Student: The target is acyl carrier protein from Catellatospora methionotrophica.

Target sequence: MTVMNATSTYERLSTVFTRVMGVEPPHGPETSPQDVEAWDSLGHIKLFAEAESEFDRQLPDELMIPGHSLRQLAEAVDAAPPA

Starting minibinder: PSREELIELAEEIYEEVMRNDKVSKREKKYIAGIFQIILDVEDPEKARRNVREAVEFVKKLLPGIPEIQEIASKIERRLA

Modelled complex:
């Protein structure tokens, strides 16, 4: 279940990412802000808000600052309490 | 619009969002983060693009609040 849950979270997060940024993650789960031009600070808050809505979770506020990979964000989603 | 005009436009919609009780605390937090970012930019072209994107975000986040939609539309017309 843990492996399937993490994979499902990433797949859903990747779909959100693609909708927000206009491109698929070029390095999959290891995609980070430096890899994607649209993933600047503004794009990140858009992604953060849409991810919280998609997963119905309240992520730690410090994650509103870009710097983490999609894998790290997916792990944070899995760890977050229900909104 | 000049950088000063862009700041004035951003402040108008920001203040309406922050004083509006129909906007949740979480929604205000997203918007506060975005507006902090767009107001720190010195490049006028990037500032203009950022204001446009921020306004679009606000419109999509808060579709049921007419006073915010009106201010957002006013800003979009100024940026057209």
């Amino acid at each position: 279940m843990t492996v399937m849950n993490a994979t499902s979270t990433y797949e859903r997060l990747s779909t959100v990412f693609t909708r927000v940024m206009g491109v698929e993650p070029p390095h999959g789960p290891e995609t980070s802000p430096q890899d994607v031009e649209a993933w600047d600070s503004l794009g990140h808050i858009k992604l953060f808000a849409e991810a919280e809505s998609e997963f119905d979770r309240q992520l730690p506020d410090e994650l509103m600052i870009p710097g983490h990979s999609l894998r790290q964000l997916a792990e944070a989603v899995d760890a977050a309490p229900p909104a | 619009p000049s950088r000063e005009e862009l700041i004035e436009l951003a402040e108008e919609i920001y203040e309406e969002v922050m004083r509006n009780d129909k906007v949740s605390k979480r929604e205000k937090k997203y918007i506060a983060g975005i507006f902090q970012i767009i107001l720190d930019v010195e490049d006028p072209e990037k500032a203009r693009r950022n204001v446009r994107e921020a306004v679009e975000f606000v419109k999509k986040l808060l579709p049921g609040i007419p006073e915010i939609q009106e201010i957002a539309s006013k800003i979009e017309r100024r940026l057209a």

Tutor: The structures, and whether each mutation helps, hurts or preserves binding, are computed rather than measured.

Student: What does the first round, Y30->F + I34->V + E53->Q, do to the binder?

Tutor: The modelled interaction gets much weaker. Originally, Y30 on binder helix 2 lies against target F48, A49 and M64 and hydrogen-bonds to E52. Binder I34 covers target L42 and I45, while E53 on binder helix 3 also meets L42. The mutations remove a hydroxyl, some bulk and a charge together, and the variant cannot be placed reliably.

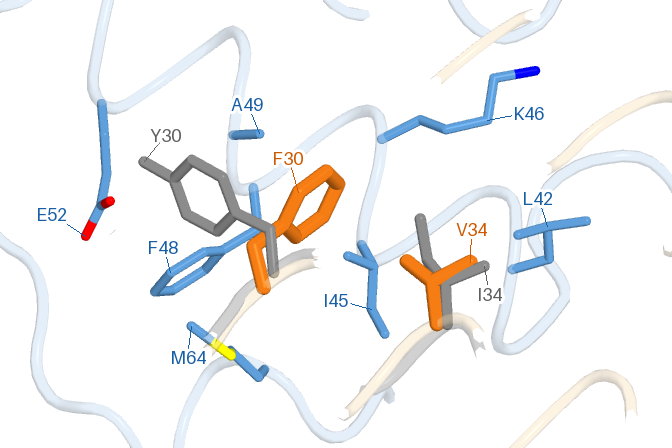
Y30->F + I34->V overlaid on the earlier pose near target L42, I45, F48 and E52, with old side chains gray, new ones orange and target residues blue. The close-ups each come from a single predicted structure, whose polar contacts are dashed; only those that persist from model to model count as bonds in the text.

Student: And R26->H + N50->L + E53->R?

Tutor: It scores far below the start. R26, on binder helix 2, forms salt bridges with target E52 and D61, touches Q58 and hydrogen-bonds to the L59 backbone. Binder N50 and E53 both meet target L42. No dependable pose remains, perhaps partly because histidine is shorter than arginine and mostly neutral.

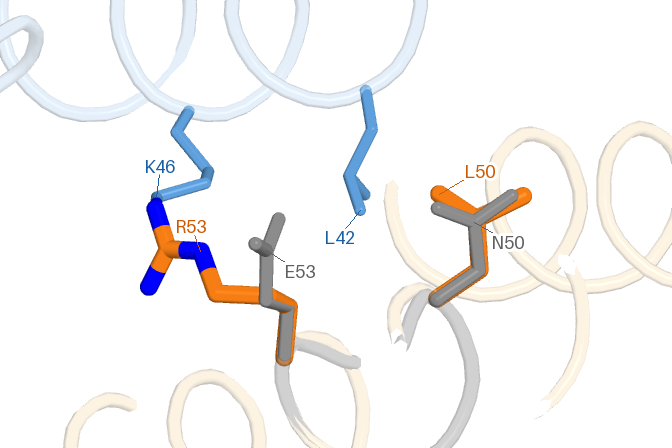
N50->L + E53->R overlaid on the earlier pose, beside target L42 and K46.

Student: What about R26->W alone?

Tutor: That is expected to reduce affinity sharply, and leaves the docking uncertain. Tryptophan is large but has no positive charge to offer the target's two acidic side chains.

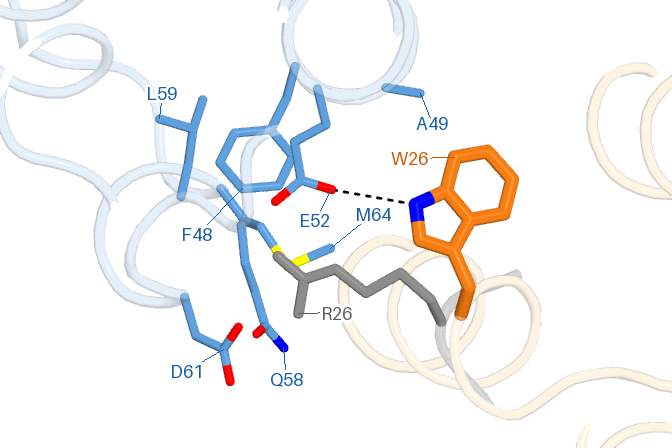
R26->W near target E52, Q58, L59 and D61.

Student: How does P63->A fare?

Tutor: It is strongly favored by the calculation and becomes the current lead. Neither proline nor alanine at this binder loop position keeps a steady contact with the target, so contacts don't explain the gain. Freeing the backbone from proline's ring might let the loop settle differently.

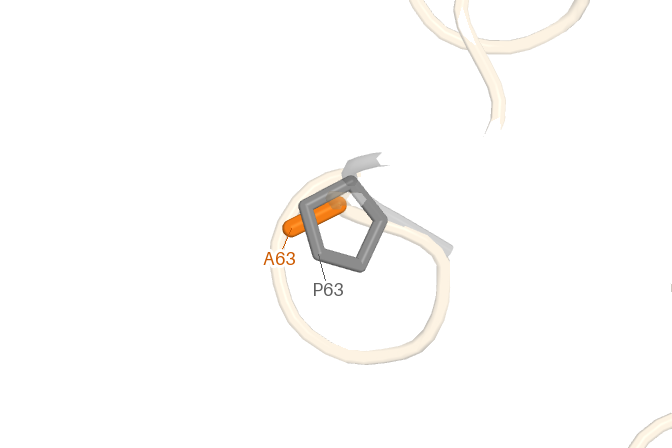
P63->A, with no target residue near enough to draw.

Student: With A63 carried forward, what does R26->Y + K29->I + Y30->N do?

Tutor: It scores far below the current lead, with no trustworthy pose. K29, on binder helix 2, normally rests on target M64 and pairs with D61. This round removes both positive charges facing D61 along with the ring of binder Y30, so no single mutation can take the blame.

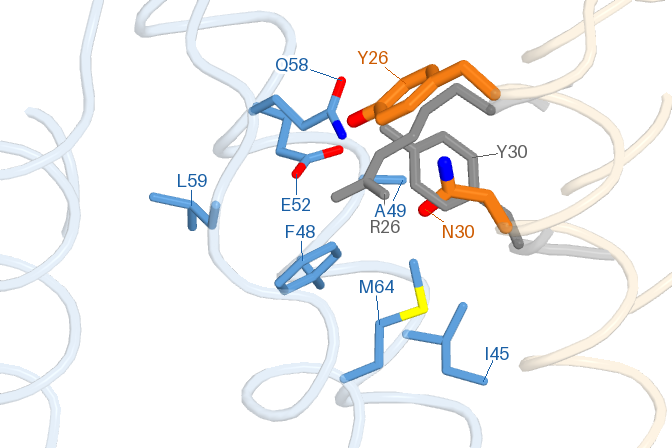
R26->Y + Y30->N overlaid on the earlier pose, near target F48, E52, Q58 and M64.

Student: And Y30->I by itself?

Tutor: The calculation heavily disfavors it. Isoleucine retains target A49 but loses F48, M64 and the hydrogen bond to E52. Binder I38 picks up target L42, apparently too little to make up for the ring.

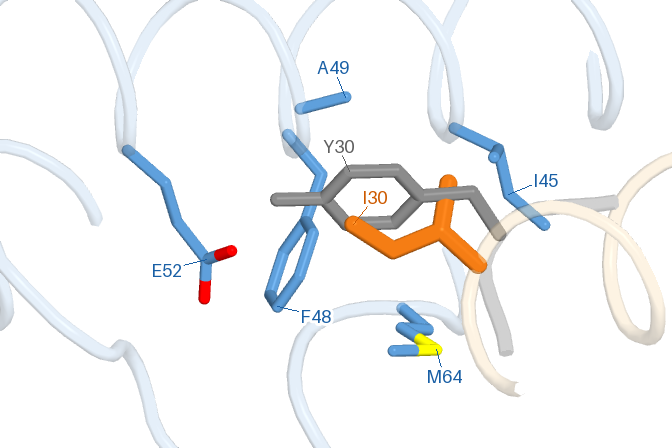
Y30->I near target F48, A49, E52 and M64.

Student: What comes of K29->M + G33->D + I34->L?

Tutor: Predicted affinity drops steeply. Binder M29 still touches target D61 and M64, but without the salt bridge, and binder L34 keeps target L42 and I45. Binder G33 only grazes target I45, whereas the aspartate lies against M64. The missing charge pair or a carboxylate on a nonpolar surface could be responsible.

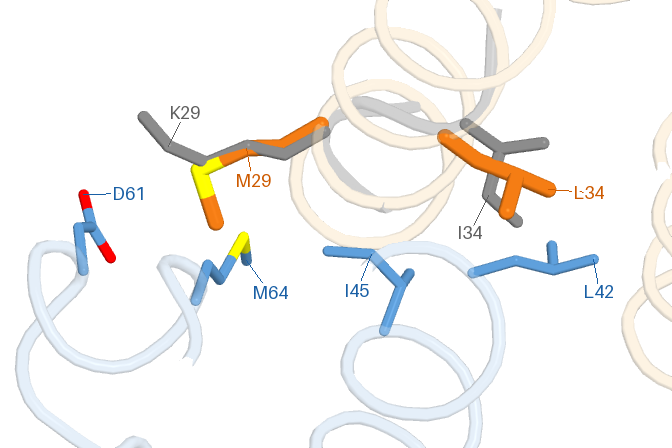
K29->M + I34->L with target L42, I45, D61 and M64.

Student: How about K29->L + E53->P + F57->Y?

Tutor: The modelled interaction becomes far weaker. Binder L29 keeps target M64 but loses D61. In the current lead, binder E53 touches target L42 and pairs with target K46, while proline merely brushes L42 and may distort helix 3. On that helix, F57 covers target K46 and A49, but tyrosine keeps only the former. The binder's own K46 also loses its salt bridge to target D40.

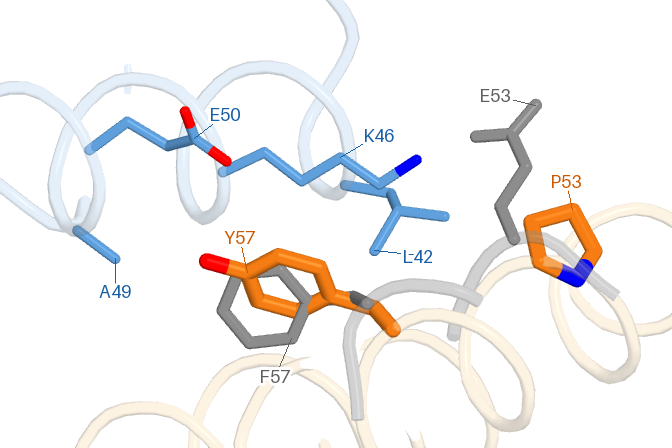
E53->P + F57->Y with target L42, K46, A49 and E50.

Student: What does E53->D do?

Tutor: It scores about level with the current lead, which stays. The shorter acid still meets target L42 but no longer pairs with target K46, suggesting that this salt bridge adds little.

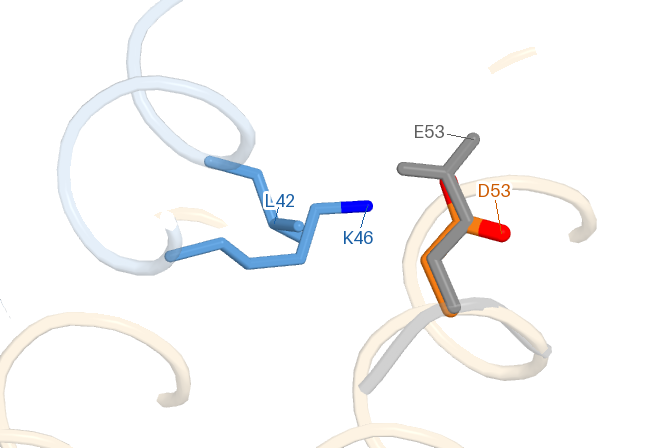
E53->D beside target L42 and K46.

Student: And A32->G?

Tutor: It is expected to reduce affinity greatly. Neither residue has a lasting target contact, so the interface offers no explanation. Glycine's flexibility may destabilize binder helix 2, which presents most of the contacting side chains.

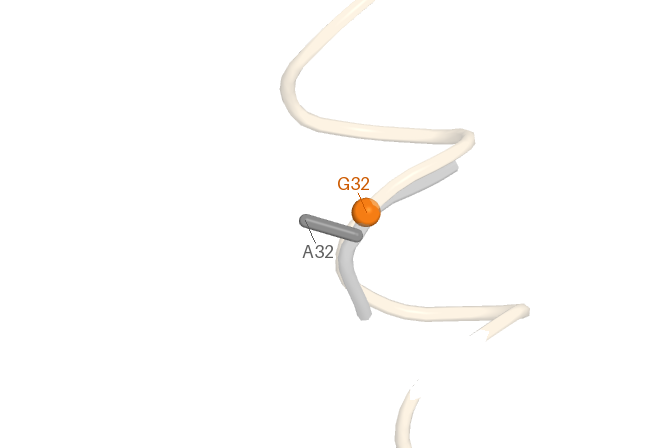
A32->G, with no target residue within drawing range.

Student: What happens with I34->S + K46->R + E53->I?

Tutor: The combination is strongly disfavored, and no clear binding geometry emerges. The original residues reach target L42, I45, D40 and K46. Small, polar serine seems ill suited to replace isoleucine over L42 and I45, though this round doesn't isolate it.

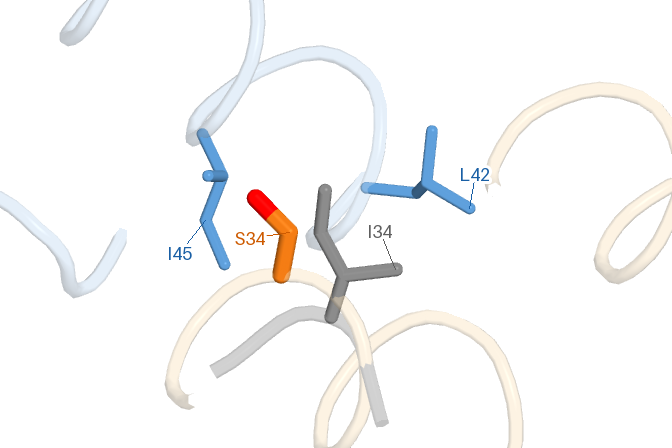
I34->S overlaid on the earlier pose, beside target L42 and I45.

Student: And the binder's K46->R on its own?

Tutor: Predicted affinity is essentially unchanged, and the current lead keeps lysine. The salt bridge to target D40 fades to a glancing contact, so it looks dispensable. That points toward the other mutations in the previous round.

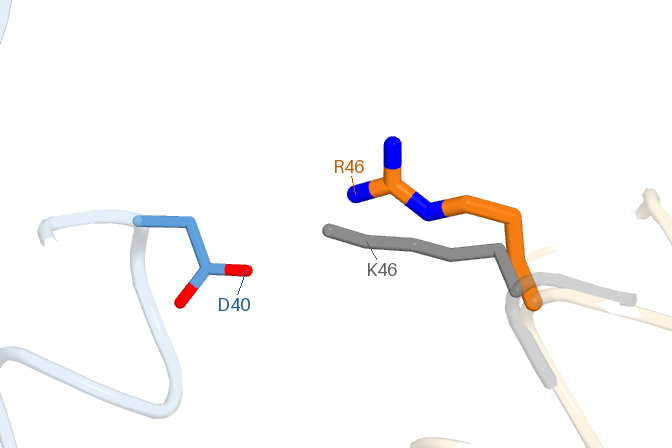
Binder K46->R beside target D40.

Student: How does R26->Y do alone?

Tutor: It scores far lower, without a reliable placement. Tyrosine can donate a hydrogen bond, but cannot reproduce arginine's salt bridges to target E52 and D61.

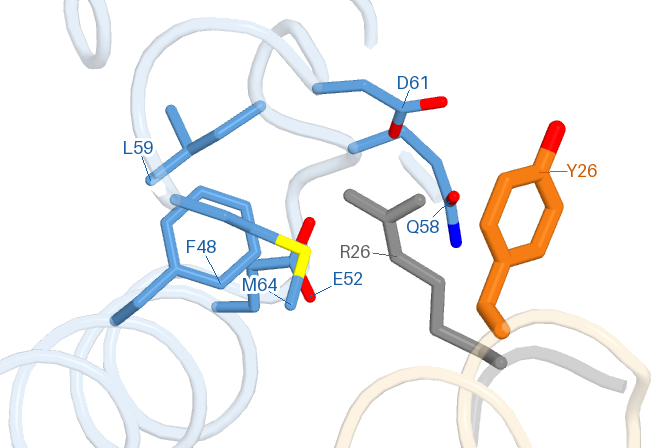
R26->Y near target E52, Q58, L59 and D61.

Student: What about I34->K?

Tutor: The modelled interaction weakens greatly, and the pose becomes uncertain. Isoleucine gives target L42 and I45 a hydrophobic partner, whereas lysine brings a charge that is probably costly to bury there.

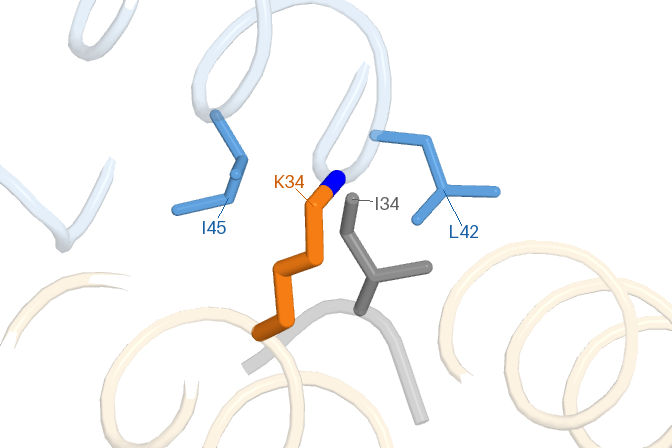
I34->K beside target L42 and I45.

Student: And R26->T?

Tutor: The calculation disfavors it by a wide margin and finds no convincing pose. Threonine lacks both the length and the charge to link target E52 and D61. Since small and large replacements fare alike, arginine's chemistry seems to matter more than bulk.

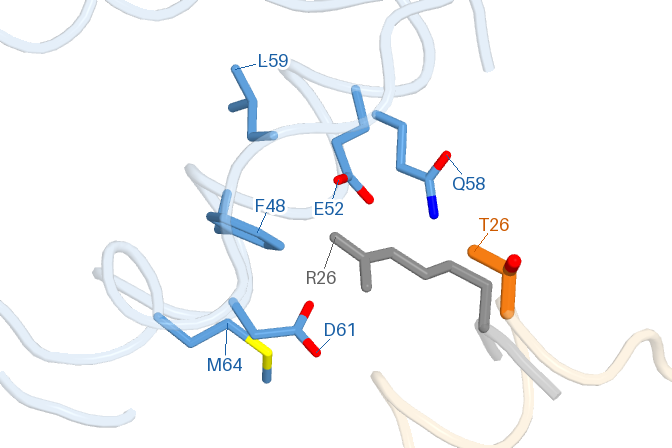
R26->T near target E52, Q58, L59 and D61.

Student: What does Y30->L give?

Tutor: A large fall in expected affinity. Leucine holds on to target F48 and M64 but gives up A49 and E52, including the hydrogen bond. Like isoleucine, it covers only part of tyrosine's footprint.

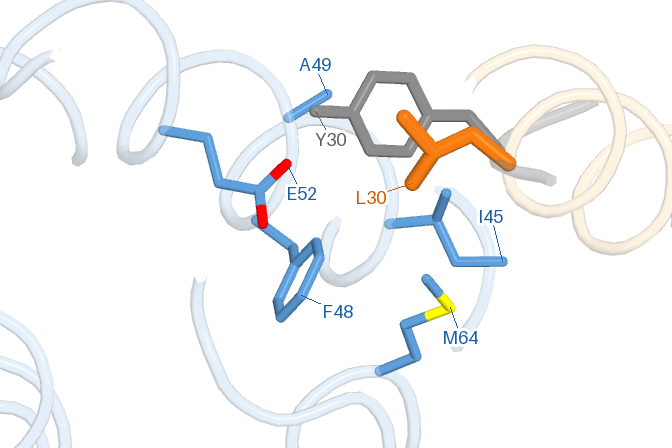
Y30->L near target F48, A49, E52 and M64.

Student: How about Y30->I + G33->V + N50->V?

Tutor: This is expected to enhance affinity, and it becomes the current lead. Binder I30 keeps target A49 and trades F48, E52 and M64 for I45. Binder V33 also settles against I45, which glycine hardly reaches. Meanwhile, binder V50 only skims target L42, binder I37 leaves target I45, and binder K46 loses its bridge to target D40. Because Y30->I alone is heavily disfavored, its effect appears to depend on its companions. Joint packing around I45 is a plausible reason, but neither valine is tested separately.

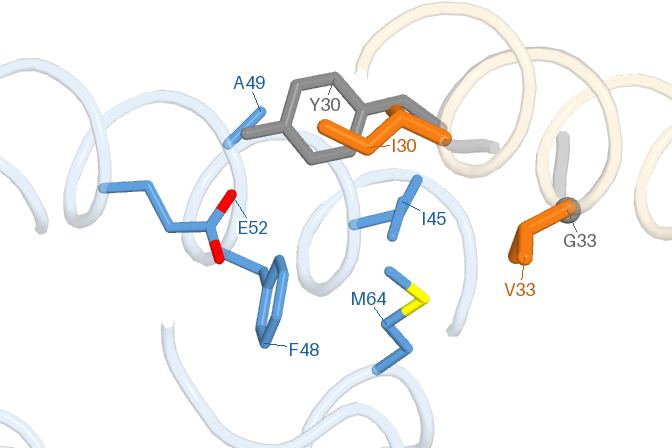
Y30->I + G33->V near target I45, F48, A49, E52 and M64.

Student: Which design is best overall?

Tutor: That one, which carries Y30->I + G33->V + N50->V + P63->A and scores far above the start.

Final sequence: PSREELIELAEEIYEEVMRNDKVSKREKKIIAVIFQIILDVEDPEKARRVVREAVEFVKKLLAGIPEIQEIASKIERRLA

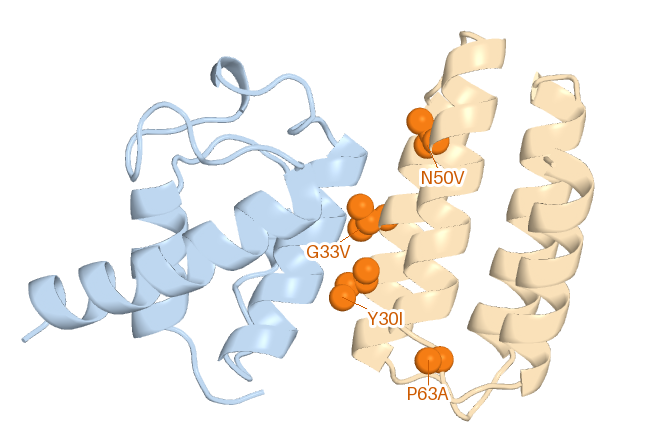
The whole final complex, with the target pale blue, the binder pale orange and side chains that differ from the start as orange spheres.

Student: So what does this target want from a binder?

Tutor: The predictions favor a helix that offers positive charge to the target's acidic residues and nonpolar side chains to its hydrophobic patch. Binder R26 bridges target E52 and D61, and every replacement tried is strongly disfavored. Binder K29 adds another bridge to D61, though it is never mutated alone.

Over target L42, I45 and A49, the favored design places branched hydrophobic residues: I30, V33, I34 and I37. Binder position 30 prefers tyrosine to leucine or isoleucine when changed alone, and isoleucine is favored only alongside V33 and V50. From binder helix 3, F57 lies across target K46, A49 and E50, while binder K60 pairs with target E50 despite the nearby positive charge of target R19. Away from the interface, the calculation favors alanine at binder positions 32 and 63.

The predictions argue against a neutral residue at binder position 26, a charge at 34 and glycine at 32, and less certainly against aspartate at 33 or proline at 53. The salt bridges to target D40 and K46 appear optional.